# A nanobody against an Enterobacterales tail fiber assembly protein

Target sequence: MTNYIYSANNNAFFPTSFIDAYSDFNLSDAVEVDDSVYLEFITPPVGKIRIAGGDGFPAWGDIPPLTKEQLVEQAGTKKQCLMAEATVSMAPLQDADDIGEATDEELAQLKAWKKYRVMLNRVDTSLGADAVWPTPPA

Starting nanobody, numbered sequentially along the chain: QVQLQESGGGLVQPGGSLRLSCAASGSISSFFLMGWYRQAPGKQRELVAAILSSGKTDYADSVKGRFTISRDNAKNTVYLQMNSLKPEDTAVYYCTAASLRYNRDYWGQGTQVTVSS

The predicted pose of the binder on its target:
């Protein structure tokens, strides 16, 4: 009994009961699979992901490395987080300066954080994993 | 990872209506196939409705004309409108989604629908 077909080119299962709905997919490579194969390969073991096997059936592979696009997104998120953290760290220093009561040490630290934020703003997150990050003040 | 959460199940009289919702924790626009399965006690699960990323829908013969699947990509939610309910529709209903991007199929925890007078 076959409720599913598996397409290696798509690395996906398609329910056979709705076969007429898939006209936009090329399923010429698809093979019928037992429900037990479907159930096994939709619940990956830890650290595994379904891949297309060389025999046209599903197999397990290691979770792939992040794509370049995903790494760019991660760098963008990191930049936003670091900017927010820097702003929080600056806030009491900026308050002290605003009321004219900042010590020389507080002014130096405020300037260091402002320099850090300038450098952060210039980080090219389109480089993804190769983006270069400034070191925050001590 | 994406999580699917069904809601909207319950007890209803024959001839009544229910609307099931399936909320995803991430964008549903990346799923090429979303659907609803049901499983009654002692029976195999059955795919009752599906919606493709193209917008095409299809239904099991037992529910055609009574059930309507739809999706709202802005709310990351898929719906199953169930009309003219029969005792035979009594089951746990599961939302499913298939992703080419993640090479995974996702299933919700299920919501009970009971049609009884």
């Amino acid at each position: 009994m076959t409720n599913y077909i598996y397409s290696a080119n798509n690395n996906a299962f398609f329910p056979t009961s709705f076969i007429d709905a898939y006209s936009d997919f090329n399923l010429s490579d698809a093979v019928e699979v037992d429900d037990s194969v479907y159930l096994e390969f939709i619940t990956p073991p830890v650290g595994k992901i379904r891949i297309a096997g060389g025999d046209g059936f599903p197999a397990w592979g290691d979770i792939p490395p992040l794509t370049k696009e995903q790494l760019v997104e991660q760098a963008g998120t990191k930049k936003q987080c670091l900017m927010a953290e820097a702003t929080v760290s600056m806030a009491p220093l900026q308050d002290a300066d605003d009321i004219g009561e900042a010590t020389d040490e507080e002014l130096a630290q405020l300037k260091a954080w402002k320099k850090y934020r300038v450098m952060l703003n210039r980080v090219d997150t389109s480089l993804g994993a190769d983006a270069v990050w400034p070191t925050p003040p001590a | 990872q994406v999580q699917l959460q069904e809601s909207g199940g319950g007890l209803v009289q024959p001839g009544g209506s229910l609307r099931l919702s399936c909320a995803a924790s991430g964008s549903i626009s990346s799923f090429f196939l979303m659907g609803w399965y049901r499983q009654a006690p002692g029976k195999q699960r059955e795919l009752v409705a599906a919606i493709l990323s193209s917008g095409k829908t299809d239904y099991a013969d037992s529910v055609k004309g009574r059930f309507t699947i739809s999706r709202d990509n802005a709310k990351n939610t898929v719906y199953l409108q169930m009309n003219s309910l029969k005792p035979e529709d009594t089951a746990v209903y599961y939302c499913t989604a298939a992703s080419l991007r993640y090479n995974r199929d996702y299933w919700g925890q299920g919501t009970q629908v009971t049609v009884s007078s």

All structures and binding effects described here are computed rather than measured.

## CDR2 and the loops on either side

F32Y+D58F probably impairs binding severely. In the parent, the best design so far, binder F32 rests against target A12, F14 and F25, and binder D58 lies against target F18. The swaps add a hydroxyl to one and replace the other's acid with a bulky ring. The variant has no reliable placement on the target, so neither swap can be singled out, and the parent stays.

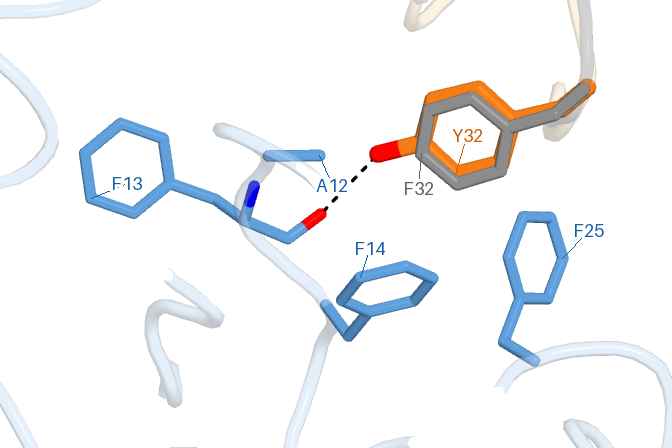
F32Y, with the old side chain in gray, the new one in orange, and target A12, F13, F14 and F25 in blue. The close-ups each come from a single predicted structure, whose polar contacts are dashed; the text goes by what most predictions agree on, which may be fewer bonds.

Swap in D58F+L100A and the nanobody ends up a much weaker predicted binder, again without a settled position. Alanine removes most of the side chain that binder L100 lays against target N10. D58F is common to both variants, which hints that a ring is unwelcome beside target F18.

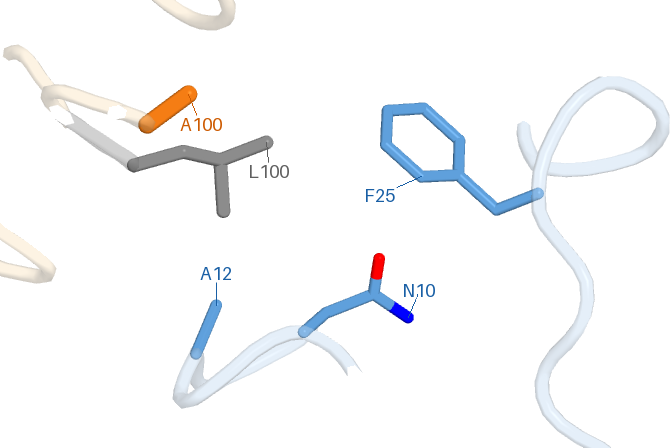
L100A laid onto the parent's pose, near target N10, A12 and F25.

With K56L+D58A+Y102A, predicted affinity falls far below the parent's, and no dependable complex emerges. Leucine cannot make the hydrogen bond from binder K56 to target S23, and alanine at 58 offers target F18 less surface. Binder Y102 has no consistent contact, so the CDR2 swaps are the likelier cause.

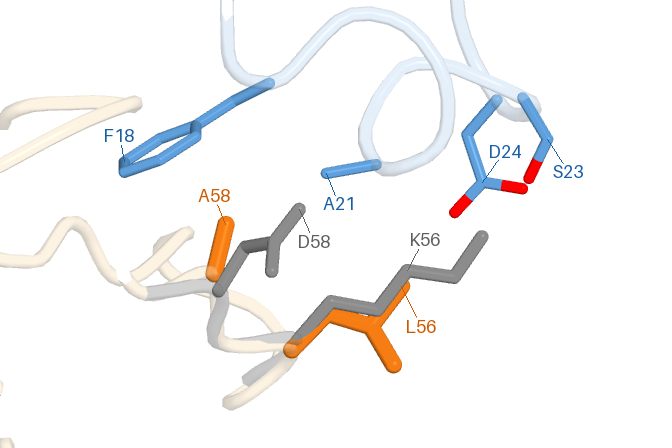
K56L+D58A laid onto the parent's pose, near target F18, A21, S23 and D24.

D58E+N103G is predicted to improve binding. Glutamate keeps the charge and, one methylene longer, reaches target A21 as well as F18. Glycine gives up the hydrogen bond from binder N103 to target N11 and only grazes target F41, P44 and R50. The gain could come from the longer reach, a more flexible CDR3, or both. The two swaps carry forward in the new parent.

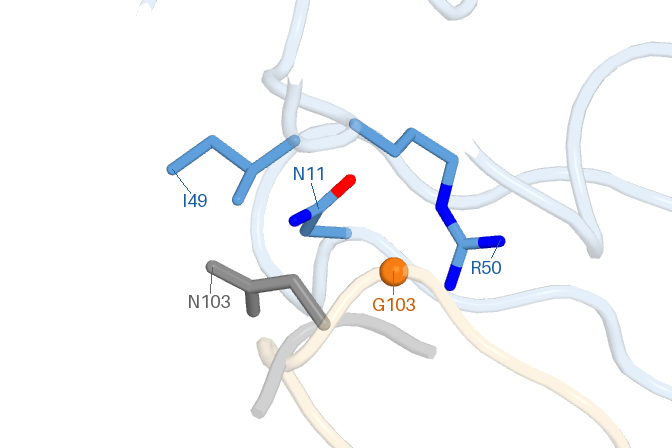
N103G beside target N11, I49 and R50.

## CDR3 and the target surface around I42

Swap in A50S+G103N+R104T and expected binding is far weaker, with no clear docking geometry. Serine puts a hydroxyl where binder A50 meets the ring of target F18, and threonine shortens the side chain that binder R104 rests on target P44. Asparagine at 103 is compatible with the starting complex, so suspicion leans toward the other two swaps.

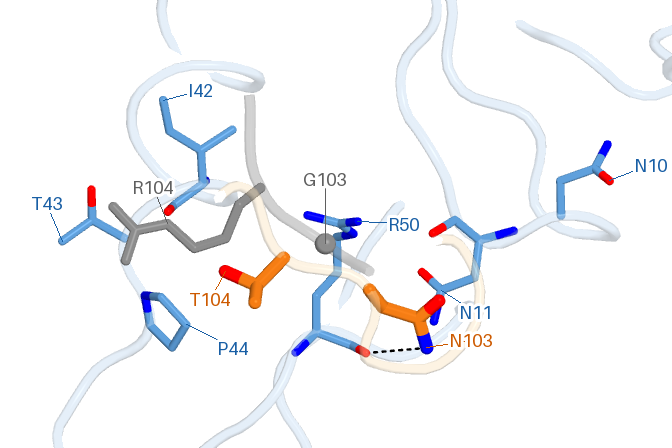
G103N+R104T with target N10, N11, I42, P44 and R50.

For L100H+R101T+D105G, computed affinity drops steeply and the binding mode is unresolved. In the parent, binder L100 lies against target N10 and F25, while binder R101 only brushes the surface. Binder D105 hydrogen bonds to target Y38, sits against target I42 and pairs backbones with it. Glycine deletes that carboxylate and may loosen the backbone, a plausible cost, though the other swaps could contribute.

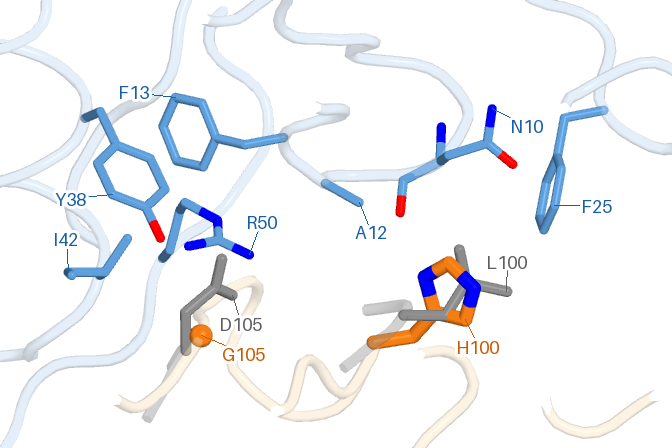
L100H+D105G laid onto the parent's pose, near target N10, F25, Y38 and I42.

G103V+R104V probably weakens binding a great deal. Adjacent beta-branched residues replace a flexible glycine and the arginine that leans on target P44. They may restrict the turn CDR3 needs, but the variant gives no trustworthy complex in which to check this.

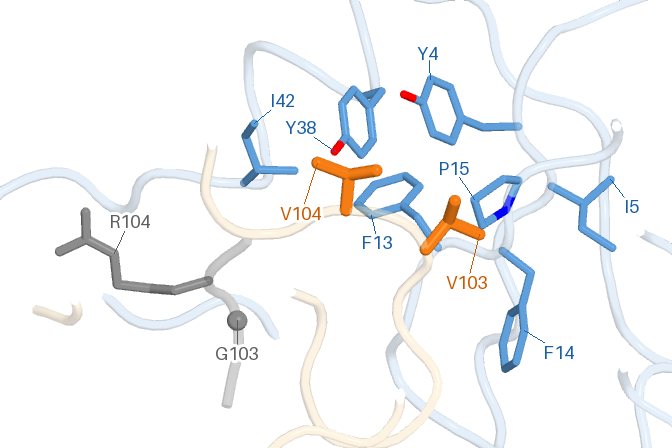
G103V+R104V laid onto the parent's pose, with target Y4, F13, P15, Y38 and I42.

## CDR1, CDR3 and the target's aromatic residues

Swap in F32R+S54G+S99L and the modelled binder ends up far weaker, with no convincing fit. Binder S54 only skims target D24, as binder S99 does target A12 and R50. Binder F32 has more to lose: arginine would bring a charge into the nonpolar patch of target A12, F14 and F25, which seems the most likely problem.

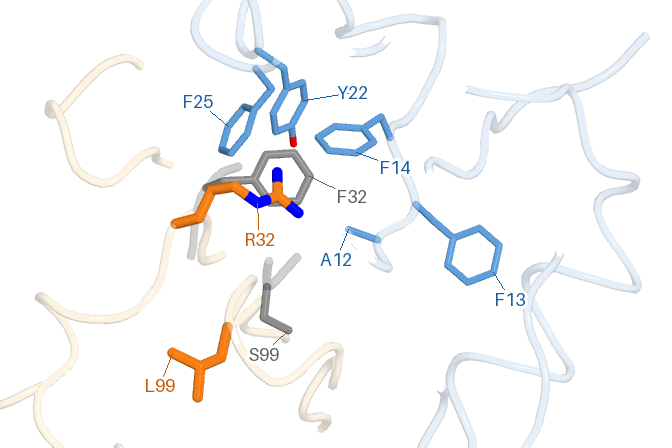
F32R+S99L with target A12, F13, F14, Y22 and F25.

With L33E+R101L+G103N, predicted affinity decreases sharply and the nanobody's position becomes uncertain. Binder L33 normally nestles against target P15 and Y22, where a carboxylate would probably be costly to bury. The two CDR3 residues make only glancing contacts in the parent, although changing them could reshape the loop.

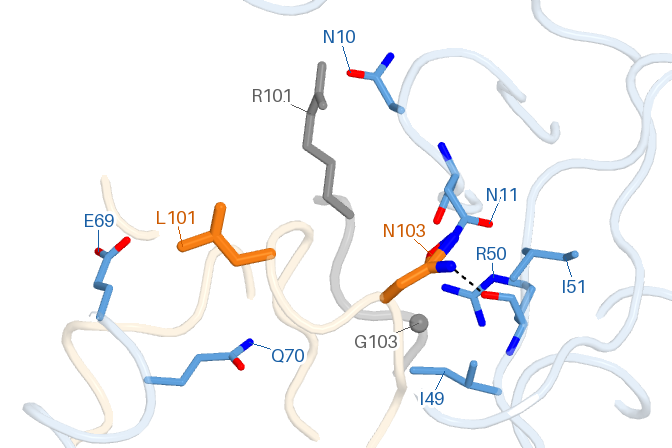
R101L+G103N with target N10, N11, I49, R50 and I51.

L100N+D105N is expected to impair binding heavily. Asparagine at 100 makes the contact with target N10 and F25 more polar. At 105 it keeps the shape and could still hydrogen bond to target Y38, but it lacks the charge. With no reliable complex, the cost cannot be divided between the two.

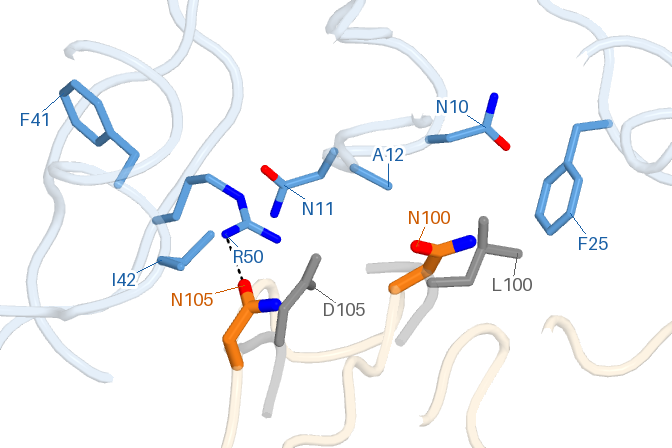
L100N+D105N with target N10, F25, F41 and I42.

Swap in E58D+D105G and the prediction is a much weaker binder with no well-defined placement. Aspartate returns position 58 to the starting residue, which meets target F18 but not A21. Because the starting design tolerates that, the result adds to the case that binder D105 matters at target Y38 and I42.

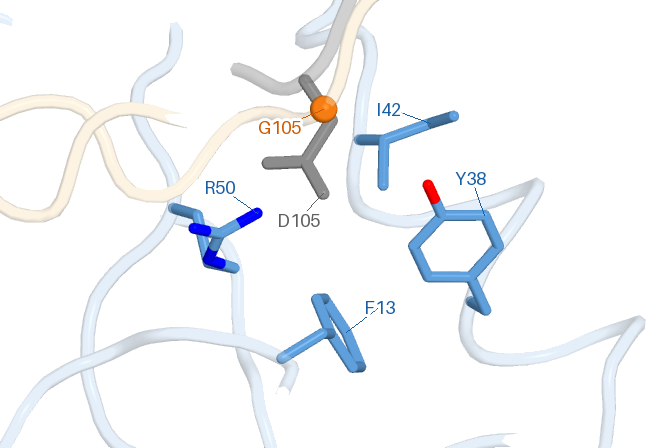
D105G laid onto the parent's pose, near target F13, Y38, I42 and R50.

For L33K+Y59W, computed affinity decreases relative to the parent. Lysine trades leucine's packing against target P15 and Y22 for a hydrogen bond to that tyrosine, while binder position 59 stays at the fringe of target F18.

The whole nanobody shifts. Binder F32 leaves target A12 and F14. Binder Y37 exchanges its hydrogen bond to target Y4 for one to target Y38 and settles against target I42, whose backbone now bonds to binder R45. These new contacts apparently do not repay the lost ones, and the parent stays.

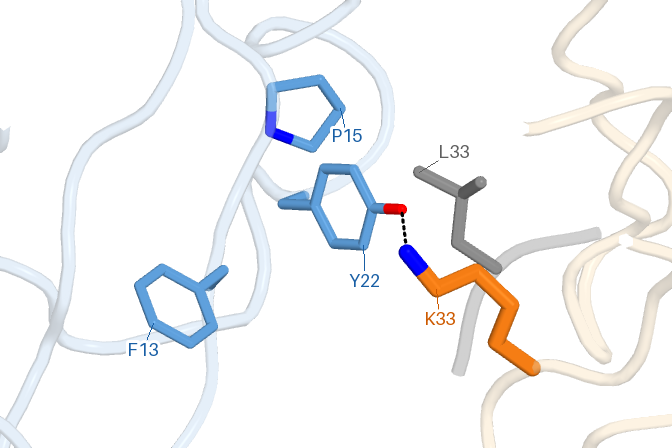
L33K beside target F13, P15 and Y22.

L33E+G103N+R104P probably damages binding badly, and it yields no credible complex. A charge again replaces the leucine facing target P15 and Y22, while proline removes the arginine at target P44 and constrains the CDR3 backbone. Either could be enough, and the part played by G103N is unknown.

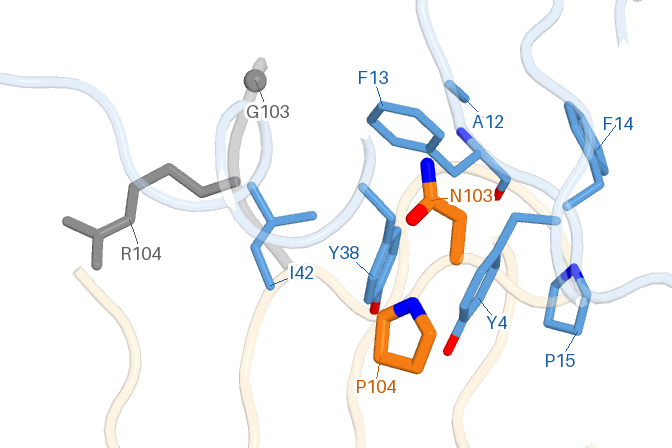
G103N+R104P laid onto the parent's pose, with target Y4, F13, P15, Y38 and I42.

## The target's strands and the helix at D20

Swap in F32Y+L52V+G103R and the nanobody ends up a far stronger predicted binder. Binder Y32 keeps the ring's contacts with target A12, F14 and F25, and its hydroxyl bonds to the backbone of target F13. Binder V52 covers target A21 and Y22 as leucine does in the parent. Binder R103 lies along target I49 and R50, hydrogen bonding to the latter through its own backbone while its side chain bonds to that residue's backbone.

Elsewhere, binder S54 gains a hydrogen bond to target D24 and binder D105 gains packing against target Y38, though binder E58 now approaches the like charge of target D20. The new contacts at 32 and 103 are the natural explanation, but neither swap is tested alone. Evidently F32Y, seen earlier with D58F, is not harmful in every setting. All three swaps pass into the new parent.

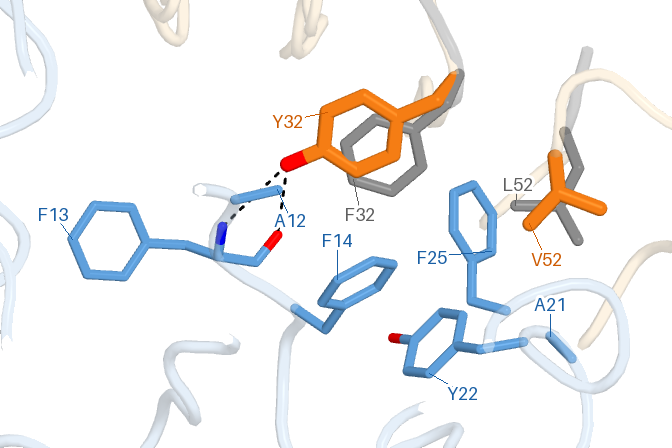
F32Y+L52V with target A12, F13, F14, A21, Y22 and F25.

With K56F+E58M, predicted affinity falls far below that of the new parent, and no stable arrangement is found. Methionine removes the possible repulsion from target D20, but phenylalanine cannot make the hydrogen bond that binder K56 now donates to that residue's backbone. Both swaps also alter the surface facing target A21. This edge of CDR2 seems to prefer polar tips, even on side chains that pack.

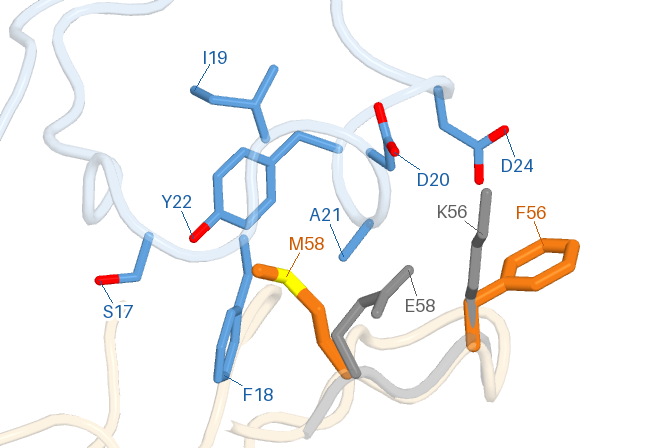
K56F+E58M laid onto the parent's pose, near target F18, D20, A21 and Y22.

Y32F+R103N probably impairs binding greatly, although much of the local packing survives. Binder F32 still meets target A12, F14 and F25 but cannot bond to the backbone of target F13. Binder N103 keeps contact with target I49 and R50, retains the bond from its own backbone and adds one to target N11, yet loses the bond to the backbone of target R50. Side-chain bonds to the target's backbone therefore look important, though their shares cannot be separated. The parent stays.

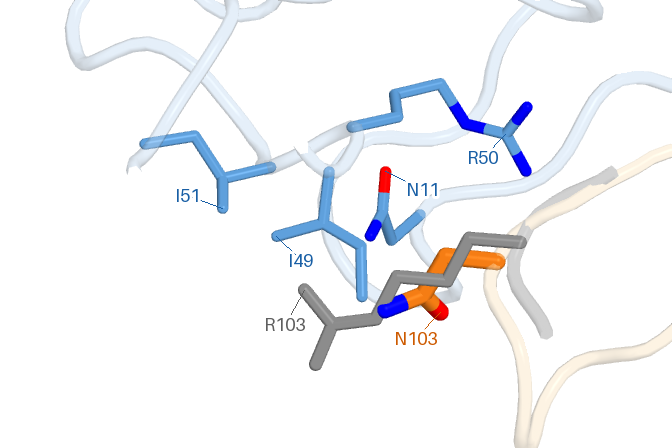
R103N beside target N11, I49, R50 and I51.

## The interface as a whole

The best design is the starting nanobody with F32Y+L52V+D58E+N103R. It is predicted to bind far better than the start, with moderate confidence in the modelled interface.

Final sequence: QVQLQESGGGLVQPGGSLRLSCAASGSISSFYLMGWYRQAPGKQRELVAAIVSSGKTEYADSVKGRFTISRDNAKNTVYLQMNSLKPEDTAVYYCTAASLRYRRDYWGQGTQVTVSS

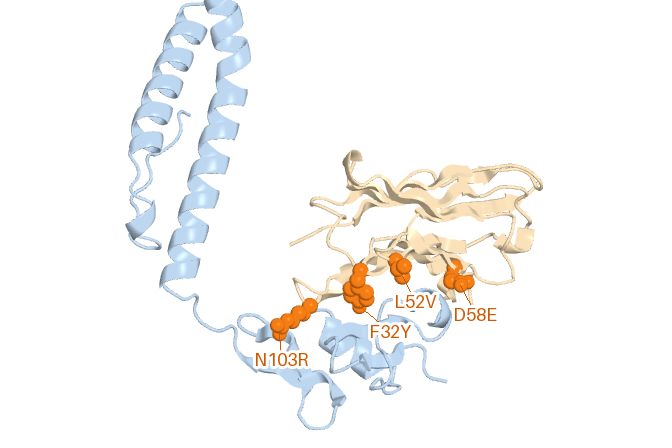
The final complex, with the target in pale blue, the binder in pale orange and the side chains that differ from the start as orange spheres.

The predictions favor a binder that covers the target's nonpolar patches while hydrogen bonding to the backbone beside them. On the binder, that means tyrosine at 32 for the target strand from A12 to F14, arginine at 103 for target I49 and R50, and aspartate at 105 for target Y38 and I42. Binder L33, L47, A50 and V52 supply aliphatic cover for target P15, F18, A21 and Y22. Long, charged side chains suit binder positions 56, 58 and 104, and framework Y37 and W107 hydrogen bond to target Y4 and Y38, respectively.

The predictions disfavor variants that put a charge at binder position 32 or 33, make 56 or 58 hydrophobic, shorten R104 or remove the acid at 105. Every swap comes with at least one other, so these preferences are inferences from combinations.